Target sequence: MDRETLEGRIQLELAQLQARFPQVSACRSTLDEWQEDGNSRYALRLDIRWPQHQTLVSGDAKDNPLGALRAALEAAERQLQQEPGVKRGKP

Starting antibody Fv: VH: EVQLVESGGGLVQPGGSLRLSCATSGYTSSTYVDHWMRQAPGKGLEWVAGIRFDSGGTSHNQRFMDRFTISVDKSTSTAYMQMNSLRAEDTAVYYCARPRQVGGVSLTRIFGVWGQGTLVTVSS VL: DIQMTQSPSSLSASVGDRVTITCRASQDITFQLNWYQQKPGKAPKLLIYYDDNLQSGVPSRFSGSGSGTDYTLTISSLQPEDFATYYCQQHSSRRATFGQGTKVEIK

Backbone model:
């Protein structure tokens, strides 16, 4: 997958997360690639901001940057649903 | 307070080798990532390589891949960089840096904590 | 590789001045830009990460802004301790790259 297509997919997913959690004021990502025994590993970090709070999560996947994205998004949703100010889920 | 301490710099002849160490004092964790940057005298900064402690996975600036290798000793929370076939242009202060962390999560390549550096001089 | 070009390469300013430093990337870096301060003989210090996030302990007179390929570090009221070289750094591509630096000197 080329970088431009991957970045577009990441931005789409972040926009969808922000739509589900309207209190979120910013959502930023960093993708890192590592080499492990001749294979790639991807780590995606999400820094999610909302009033007076910051949620930081990561997702890791071997050979699959979309897998890292999916893991990070799942972690973000779990944490956002548990936060007192965010768990209300009110648009 | 977390501190990074580089060591292993010194004077070496062209073609020689040095091994740099980056040790952590204070709080340590096997999930950390360390990066190496360098700065030639009077010049800007250049990223060299990074290593994640949990897996030993590496990320390399391809300019250095065949001469510089990095490793980690999890038991001592120390990263190493072996520099071989050194050239005069490798003369620089070498810094290790640790990414910014929030809630135990590392924001890799956002270099939040830096050591004081170790000088490598490659000269005949 | 993503090339980072800073401007100006140096500037002179007085205490109290508003100072701006720009950083241009050779391609879109999607806000993945950090700013560092380095004083002579010292290691770099992170000021701003991911375009506009202020690192803990950094004075609020520092701010970042930008998008796409163009990013700016602003010091709203220059203080004597802000006398340093400033570097931008992108982390969008595998190879992190730094700008050439901007030296801020007291007039």
């Amino acid at each position: 997958m080329d970088r431009e297509t991957l970045e577009g997919r990441i931005q789409l997913e972040l926009a969808q997360l922000q739509a589900r959690f309207p209190q979120v004021s910013a959502c930023r990502s960093t993708l890192d690639e590592w080499q492990e025994d001749g294979n790639s590993r991807y780590a995606l970090r999400l820094d999610i901001r909302w009033p007076q709070h910051q949620t930081l999560v990561s997702g890791d996947a071997k050979d699959n940057p979309l897998g890292a994205l999916r893991a990070a998004l799942e972690a973000a949703e779990r944490q956002l649903q548990q936060e007192p100010g965010v768990k209300r889920g009110k648009p | 307070e977390v501190q990074l301490v580089e060591s292993g710099g010194g004077l070496v002849q062209p073609g020689g080798s040095l091994r740099l160490s980056c040790a952590t004092s204070g709080y340590t964790s096997s999930t950390y990532v360390d990066h190496w940057m360098r700065q030639a005298p009077g010049k800007g900064l250049e990223w060299v390589a990074g290593i994640r402690f949990d897996s030993g996975g590496t990320s390399h600036n391809q300019r250095f891949m065949d001469r510089f290798t990095i490793s980690v000793d999890k038991s001592t929370s120390t990263a190493y960089m072996q520099m071989n076939s050194l050239r005069a242009e490798d003369t620089a202060v070498y810094y290790c840096a640790r990414p910014r962390q929030v809630g135990g999560v590392s924001l890799t390549r956002i270099f939040g904590v830096w050591g004081q550096g170790t000088l490598v001089t490659v000269s005949s | 590789d993503i090339q980072m070009t800073q401007s100006p390469s140096s500037l002179s300013a007085s205490v109290g001045d508003r100072v701006t430093i720009t950083c241009r990337a050779s391609q879109d870096i999607t806000f993945q830009l950090n700013w560092y301060q380095q004083k002579p003989g010292k290691a770099p210090k992170l000021l701003i990460y991911y375009d506009d996030n202020l690192q803990s302990g950094v004075p609020s007179r520092f701010s970042g802004s930008g998008s796409g390929t163009d990013y700016t570090l602003t010091i709203s009221s220059l203080q004597p301790e802000d006398f340093a070289t400033y570097y931008c750094q992108q982390h969008s591509s595998r190879r992190a790259t730094f700008g050439q630096g901007t030296k801020v000197e007291i007039k």

The target is an HPF/RaiA family ribosome-associated protein from unclassified Betaproteobacteria. The site lies on strands, where Trp34 and Leu56 sit among acidic residues (Asp32, Glu33, Glu36, Asp47, Asp60) and arginines (Arg28, Arg41, Arg45, Arg49).

Antibody residues carry H: or L: for the heavy or light chain, each numbered sequentially; target residues have no prefix. All structures and binding effects here are computed, not measured. The baseline is the best design so far, initially the starting Fv.

## Design 1

Q: H:Arg109 in CDR-H3 forms a salt bridge with Asp32, and L:Tyr50 in CDR-L2 grazes Arg28 and Thr30. What happens with aspartate in place of H:Arg109 and tryptophan in place of L:Tyr50?

A: The pair is predicted to be very harmful. No reliable pose emerges. Charge repulsion from Asp32 is a plausible cause, though the bulkier tryptophan may contribute.

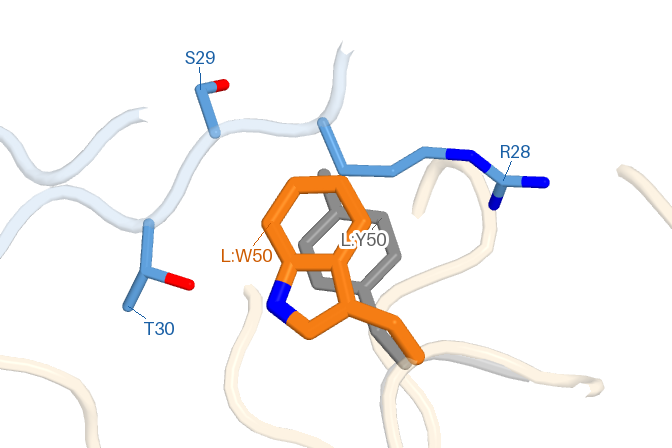
Tryptophan in place of L:Tyr50, laid onto the baseline pose near Arg28 and Thr30, with the old side chain gray, the new one orange and the target blue. Dashes in these pictures mark polar contacts in a single prediction; some don't hold up in repeat predictions, and the text doesn't count them.

## Design 2

Q: Framework residue L:Tyr49 brushes Gln54, beside the lightly engaged L:Tyr50. How does phenylalanine in place of both fare?

A: It is predicted to impair binding severely, leaving the pose uncertain. Only two hydroxyls are removed, and the faint original contacts do not explain the loss.

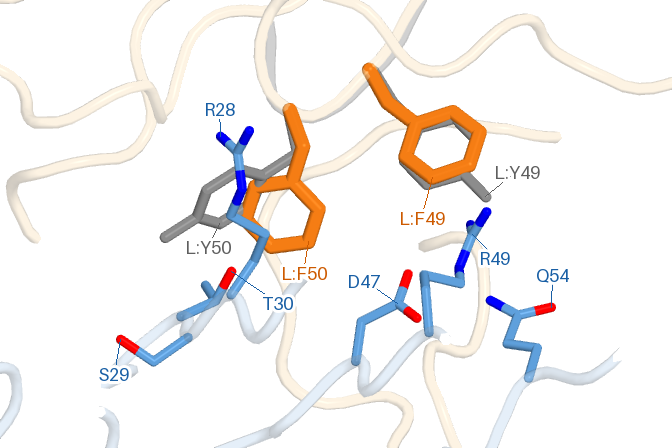
Phenylalanine in place of L:Tyr49 and L:Tyr50, laid onto the baseline pose near Arg28, Thr30 and Gln54.

## Design 3

Q: H:Ser55 in CDR-H2 hydrogen-bonds to Glu36, H:Val102 in CDR-H3 rests on Leu56, and L:Asn53 in CDR-L2 grazes Arg49. What follows from isoleucine in place of both heavy-chain residues and aspartate in place of L:Asn53?

A: The set is predicted to be neutral, and the baseline stays. H:Ile55 lies against Glu36 and Arg41, perhaps offsetting the lost hydrogen bond. H:Ile102 still covers Leu56, while L:Asp53 only skims Gln54.

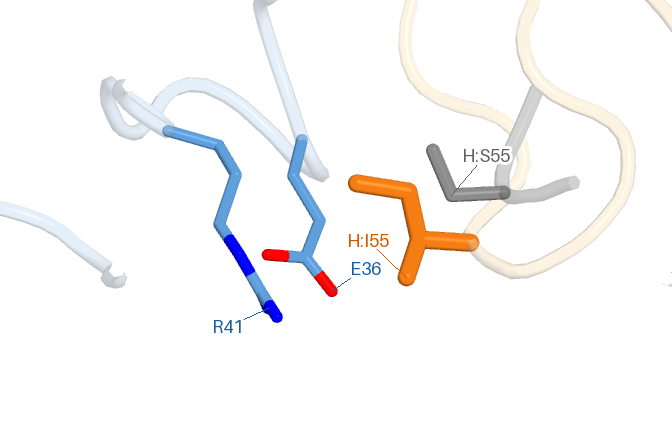
Isoleucine in place of H:Ser55, with Glu36 and Arg41.

## Design 4

Q: H:Thr108 in CDR-H3 packs against Asp32 and Trp34, and L:Arg94 in CDR-L3 forms a salt bridge with Glu33. What does asparagine in place of each do?

A: This design is predicted to improve binding and becomes the baseline. H:Asn108 keeps the packing, adding a hydrogen bond to Asp32 and a backbone hydrogen bond with Arg45. L:Asn94 bonds to the backbone of Glu33. Arg45 also gains contacts with H:Leu107 and L:Tyr50. The richer polar network probably outweighs the lost salt bridge.

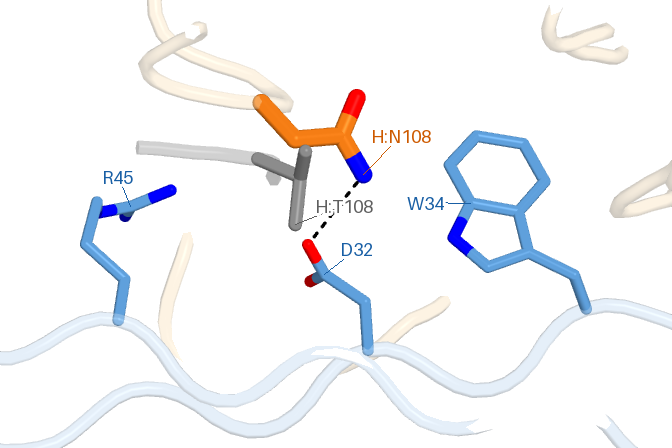
Asparagine in place of H:Thr108, with Asp32, Trp34 and Arg45.

## Design 5

Q: H:Val105 in CDR-H3 touches Leu56 and Val57. L:Tyr50 now hydrogen-bonds to Thr30 and Arg45 and packs against Arg45 and Asp47. What about methionine in place of H:Val105 and phenylalanine in place of L:Tyr50?

A: The result is inferior by the score. H:Met105 additionally reaches Arg45 and Ser58, but L:Phe50 contacts Arg28 instead of its former partners, and H:Leu107 leaves Arg45. Weaker support for Arg45 may be the cost.

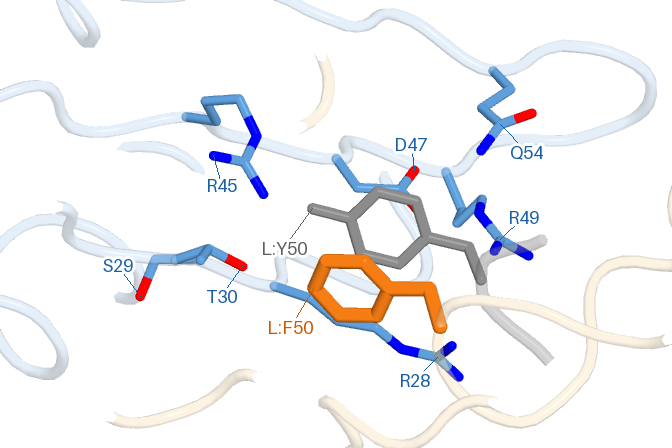
Phenylalanine in place of L:Tyr50, with Arg28, Thr30, Arg45 and Asp47.

## Design 6

Q: H:Val33 in CDR-H1 lies against Trp34, and H:Ser55 bonds to Glu36. What is the effect of alanine in place of H:Val33 and aspartate in place of H:Ser55?

A: The combination is predicted to be strongly deleterious. With no dependable pose, the cause is conjecture: alanine offers Trp34 less surface, and aspartate puts negative charge beside Glu36.

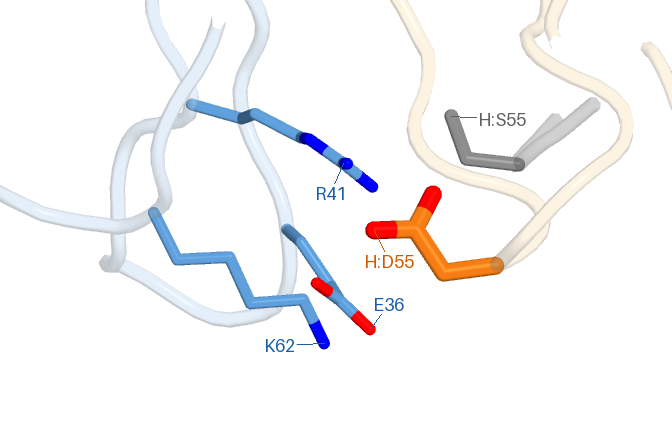
Aspartate in place of H:Ser55, with Glu36 and Arg41.

## Design 7

Q: H:Gly50 in CDR-H2 hardly reaches Trp34, while L:Tyr50 bridges Thr30 and Arg45. How do phenylalanine in place of H:Gly50 and serine in place of L:Tyr50 compare?

A: They are predicted to be harmful. H:Phe50 meets Trp34, but H:Val33 loses that contact and H:Arg52 loses its salt bridge with Asp60, suggesting crowding. L:Ser50 makes only a backbone hydrogen bond with Arg28 and seems too short to reach Arg45.

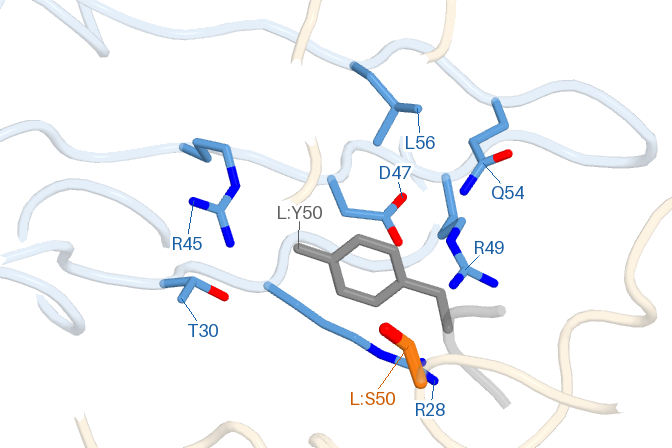
Serine in place of L:Tyr50, with Arg28, Thr30 and Arg45.

## Design 8

Q: H:Asn108 links Asp32, Trp34 and Arg45, and L:Gln32 in CDR-L1 hydrogen-bonds to Thr30. What comes of proline in place of H:Asn108 and isoleucine in place of L:Gln32?

A: The design is far inferior by the score. H:Pro108 touches Thr30, Asp32 and Arg45 but misses Trp34, and L:Ile32 merely skims Arg28 through Thr30. Both positions lose their hydrogen bonds, a likely penalty on this polar surface.

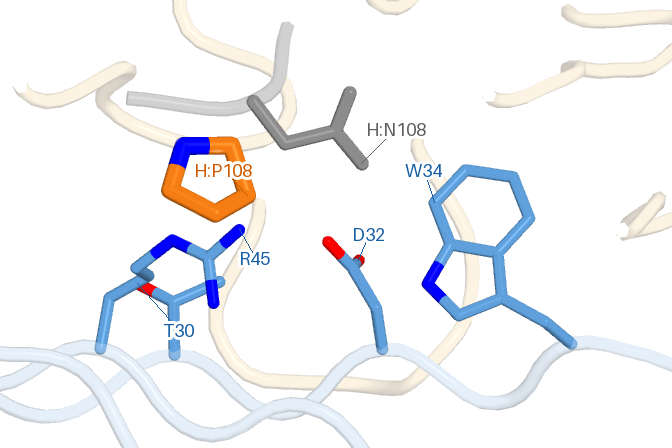
Proline in place of H:Asn108, with Thr30, Asp32, Trp34 and Arg45.

## Design 9

Q: H:Leu107 in CDR-H3 packs against Arg45 and Leu56, and L:Tyr50 bonds to Thr30 and Arg45. What if phenylalanine stands in place of both?

A: The substitutions are predicted to impair binding. H:Phe107 keeps its partners and adds Leu46. L:Phe50 makes backbone hydrogen bonds with Arg28 and Arg49, but both it and H:Asn108 lose their bonds with Arg45. New bonds elsewhere to Thr30 and Gln54 apparently do not compensate.

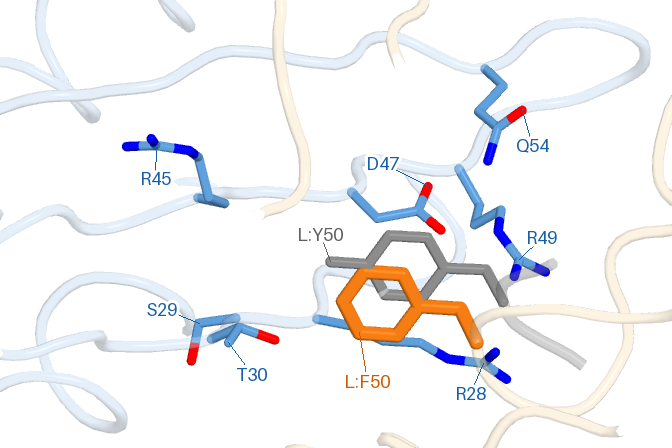
Phenylalanine in place of L:Tyr50, with Arg28, Arg45, Asp47 and Arg49.

## Design 10

Q: H:Thr58 in CDR-H2 pairs backbone to backbone with Gln35, L:Gln32 bonds to Thr30, and L:Tyr50 to Thr30 and Arg45. What happens with alanine in place of H:Thr58, leucine in place of L:Gln32 and glutamate in place of L:Tyr50?

A: Together they are predicted to be harmless, with no gain, so the baseline stays. H:Ala58 preserves the backbone pairing, and L:Leu32 rests on Thr30. L:Glu50 forms a salt bridge with Arg45, which may balance its unfavorable closeness to Asp47.

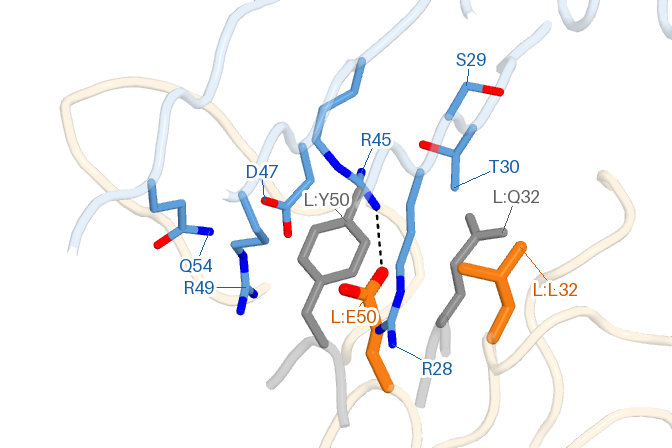
Glutamate in place of L:Tyr50 and leucine in place of L:Gln32, with Thr30, Arg45 and Asp47.

## Design 11

Q: H:Thr58 pairs with Gln35, and H:Asn108 engages Asp32, Trp34 and Arg45. How do serine in place of H:Thr58 and alanine in place of H:Asn108 fare?

A: They are predicted to be very harmful. The Gln35 pairing survives, but H:Ala108 touches only Thr30, and neighboring residues release Leu56 and Val57. The missing amide is the likelier cause, though it is not changed alone.

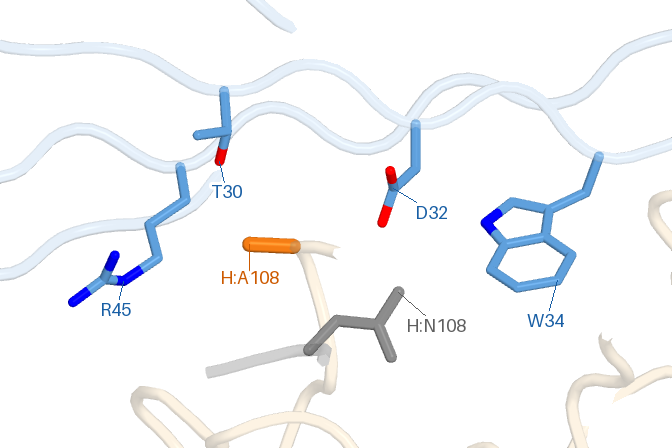
Alanine in place of H:Asn108, with Thr30, Asp32, Trp34 and Arg45.

## Design 12

Q: H:Leu107 covers Arg45 and Leu56, while L:Tyr50 contacts Thr30, Arg45 and Asp47. What follows from arginine in place of H:Leu107 and glutamate in place of L:Tyr50?

A: This pairing is predicted to be deleterious. H:Arg107 only brushes the target, and H:Asn108 loses its bond with Arg45. L:Glu50 again sits near Asp47, this time without a salt bridge, so the repulsion probably goes unbalanced.

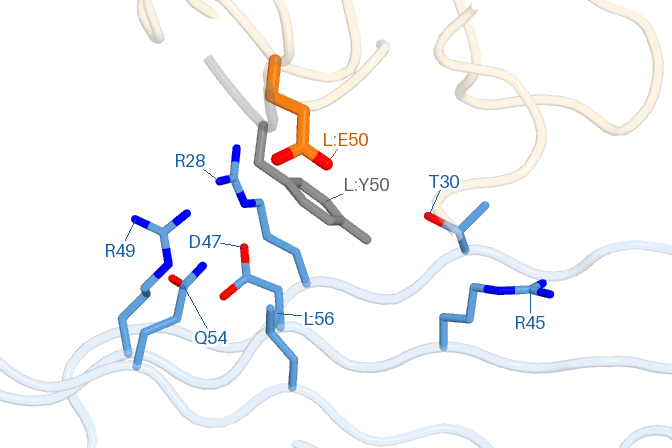
Glutamate in place of L:Tyr50, with Arg45 and Asp47.

## Design 13

Q: L:Thr30 in CDR-L1 has no steady contact, L:Gln32 bonds to the target's Thr30, and L:His91 in CDR-L3 grazes Thr30 and Arg45. What about asparagine in place of L:Thr30, phenylalanine in place of L:Gln32 and aspartate in place of L:His91?

A: The trio is predicted to be beneficial and is carried forward. L:Asp91 forms a salt bridge with Arg45, L:Phe32 spreads across Arg28, Ser29 and Thr30, and L:Asn30 makes only light contact. The pose shifts: H:Gly103 pairs with the backbones of Leu56 and Ser58, and H:Leu107 leaves Arg45 and Leu56. Charge matching and strand pairing may both contribute.

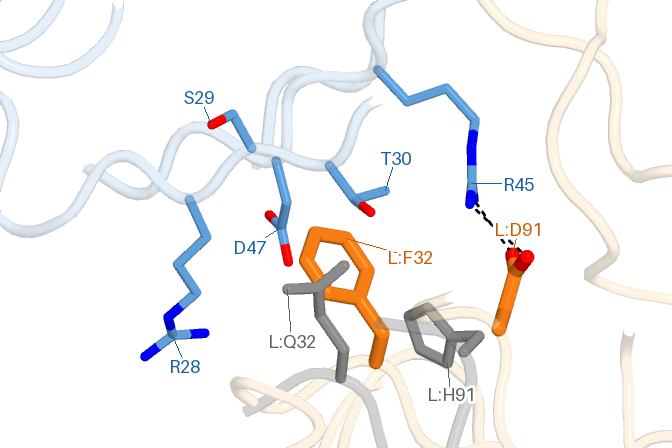
Phenylalanine in place of L:Gln32 and aspartate in place of L:His91, with Arg28, Ser29, Thr30 and Arg45.

## Design 14

Q: H:Arg52 in CDR-H2 packs against Trp34 and forms a salt bridge with Asp60, though it lies near Arg41. H:Leu107 now touches Trp34, Ala43 and Asp60. What do asparagine in place of H:Arg52 and valine in place of H:Leu107 do?

A: They are predicted to impair binding greatly. No trustworthy pose is found. Both shorter side chains may fall short of Trp34, and asparagine cannot form the salt bridge.

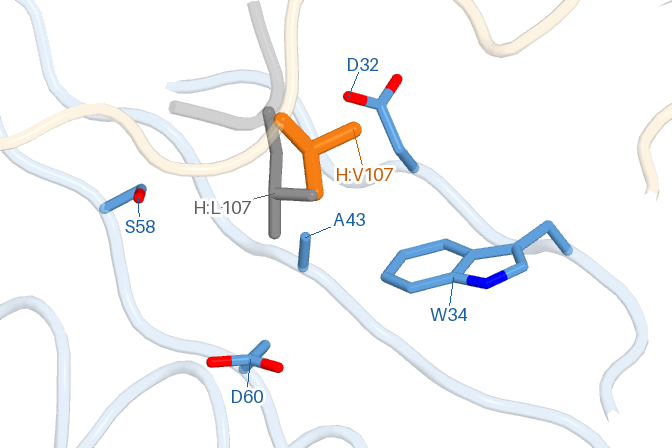
Valine in place of H:Leu107, with Trp34, Ala43 and Asp60.

## Design 15

Q: H:Arg52 engages Trp34 and Asp60, and L:Asn53 now hydrogen-bonds to Gln54. How does asparagine in place of H:Arg52 fare alongside phenylalanine in place of L:Asn53?

A: The design is far inferior by the score, and again the pose is unresolved. Two such results point to the loss of H:Arg52, although neither isolates it.

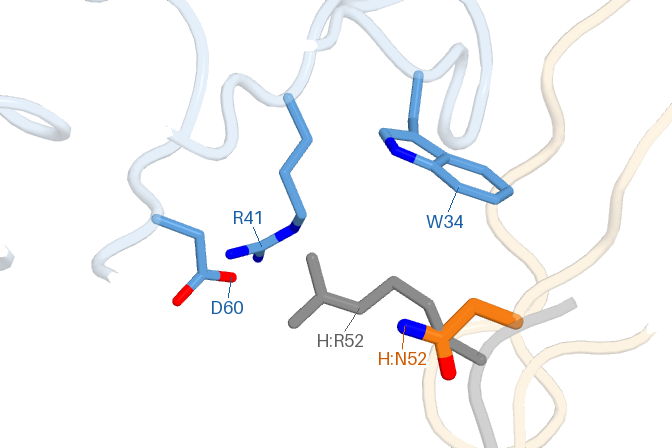
Asparagine in place of H:Arg52, with Trp34, Arg41 and Asp60.

## Design 16

Q: H:Val33 lies against Trp34, and L:Ser92 in CDR-L3 makes a backbone hydrogen bond with Thr30. What happens with tryptophan in place of H:Val33 and tyrosine in place of L:Ser92?

A: The pair is predicted to be helpful and becomes the baseline. H:Trp33 stays on Trp34, and L:Tyr92 keeps the bond while adding packing against Thr30. H:Val105 replaces H:Ser59 among the Trp34 contacts, and H:Arg52 switches its salt bridge from Asp60 to Glu36. The larger rings probably bury more surface.

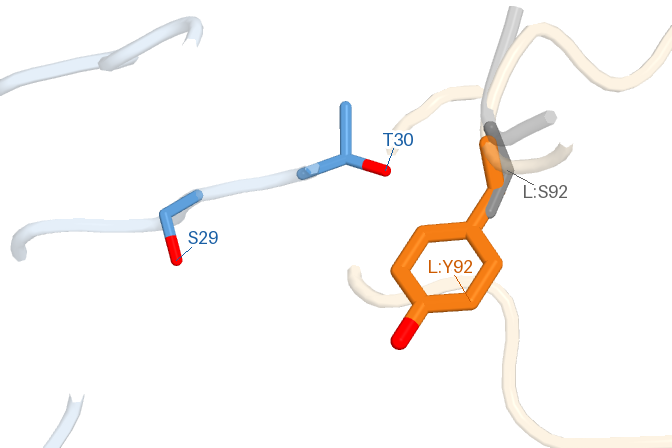
Tyrosine in place of L:Ser92, with Ser29 and Thr30.

## What the target wants

Design 16 is the overall best, far superior to the start by the score, with a confidently modelled interface. It combines the substitutions of designs 4, 13 and 16.

Final Fv: VH: EVQLVESGGGLVQPGGSLRLSCATSGYTSSTYWDHWMRQAPGKGLEWVAGIRFDSGGTSHNQRFMDRFTISVDKSTSTAYMQMNSLRAEDTAVYYCARPRQVGGVSLNRIFGVWGQGTLVTVSS VL: DIQMTQSPSSLSASVGDRVTITCRASQDINFFLNWYQQKPGKAPKLLIYYDDNLQSGVPSRFSGSGSGTDYTLTISSLQPEDFATYYCQQDYSNRATFGQGTKVEIK

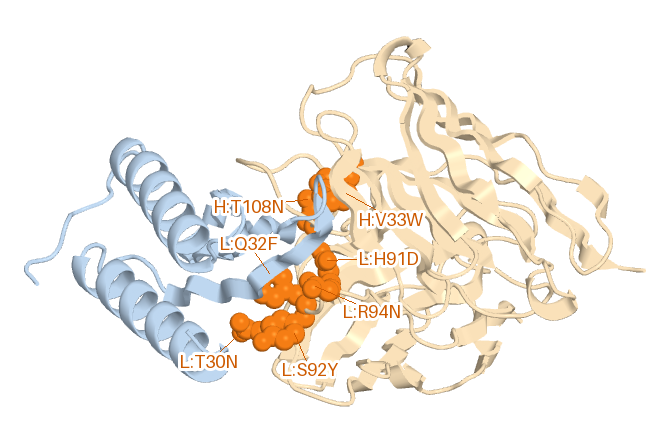
The final complex, target pale blue and antibody pale orange, with side chains that differ from the start as orange spheres.

The predictions favor surrounding Trp34 with aromatic and aliphatic side chains (H:Trp33, H:Val105, H:Leu107), plus the long, positive H:Arg52, which also reaches an acidic neighbor. Arg45 suits an acid at L:91 and a hydrogen-bond partner such as L:Tyr50. The stretch from Arg28 to Thr30 takes aromatic rings at L:31, L:32 and L:92.

Backbone pairing at H:58 and H:103 holds the strands, and L:Asn94 bonds to the backbone of Glu33. Asparagine is also favored at H:108, although it ends up only packing against Arg45.

Since every substitution comes with others, the warnings are inferences. The predictions argue against shortening H:Arg52, proline or alanine at H:108, phenylalanine or serine at L:50, and acids placed beside Asp32, Glu36 or Asp47 without a balancing positive partner.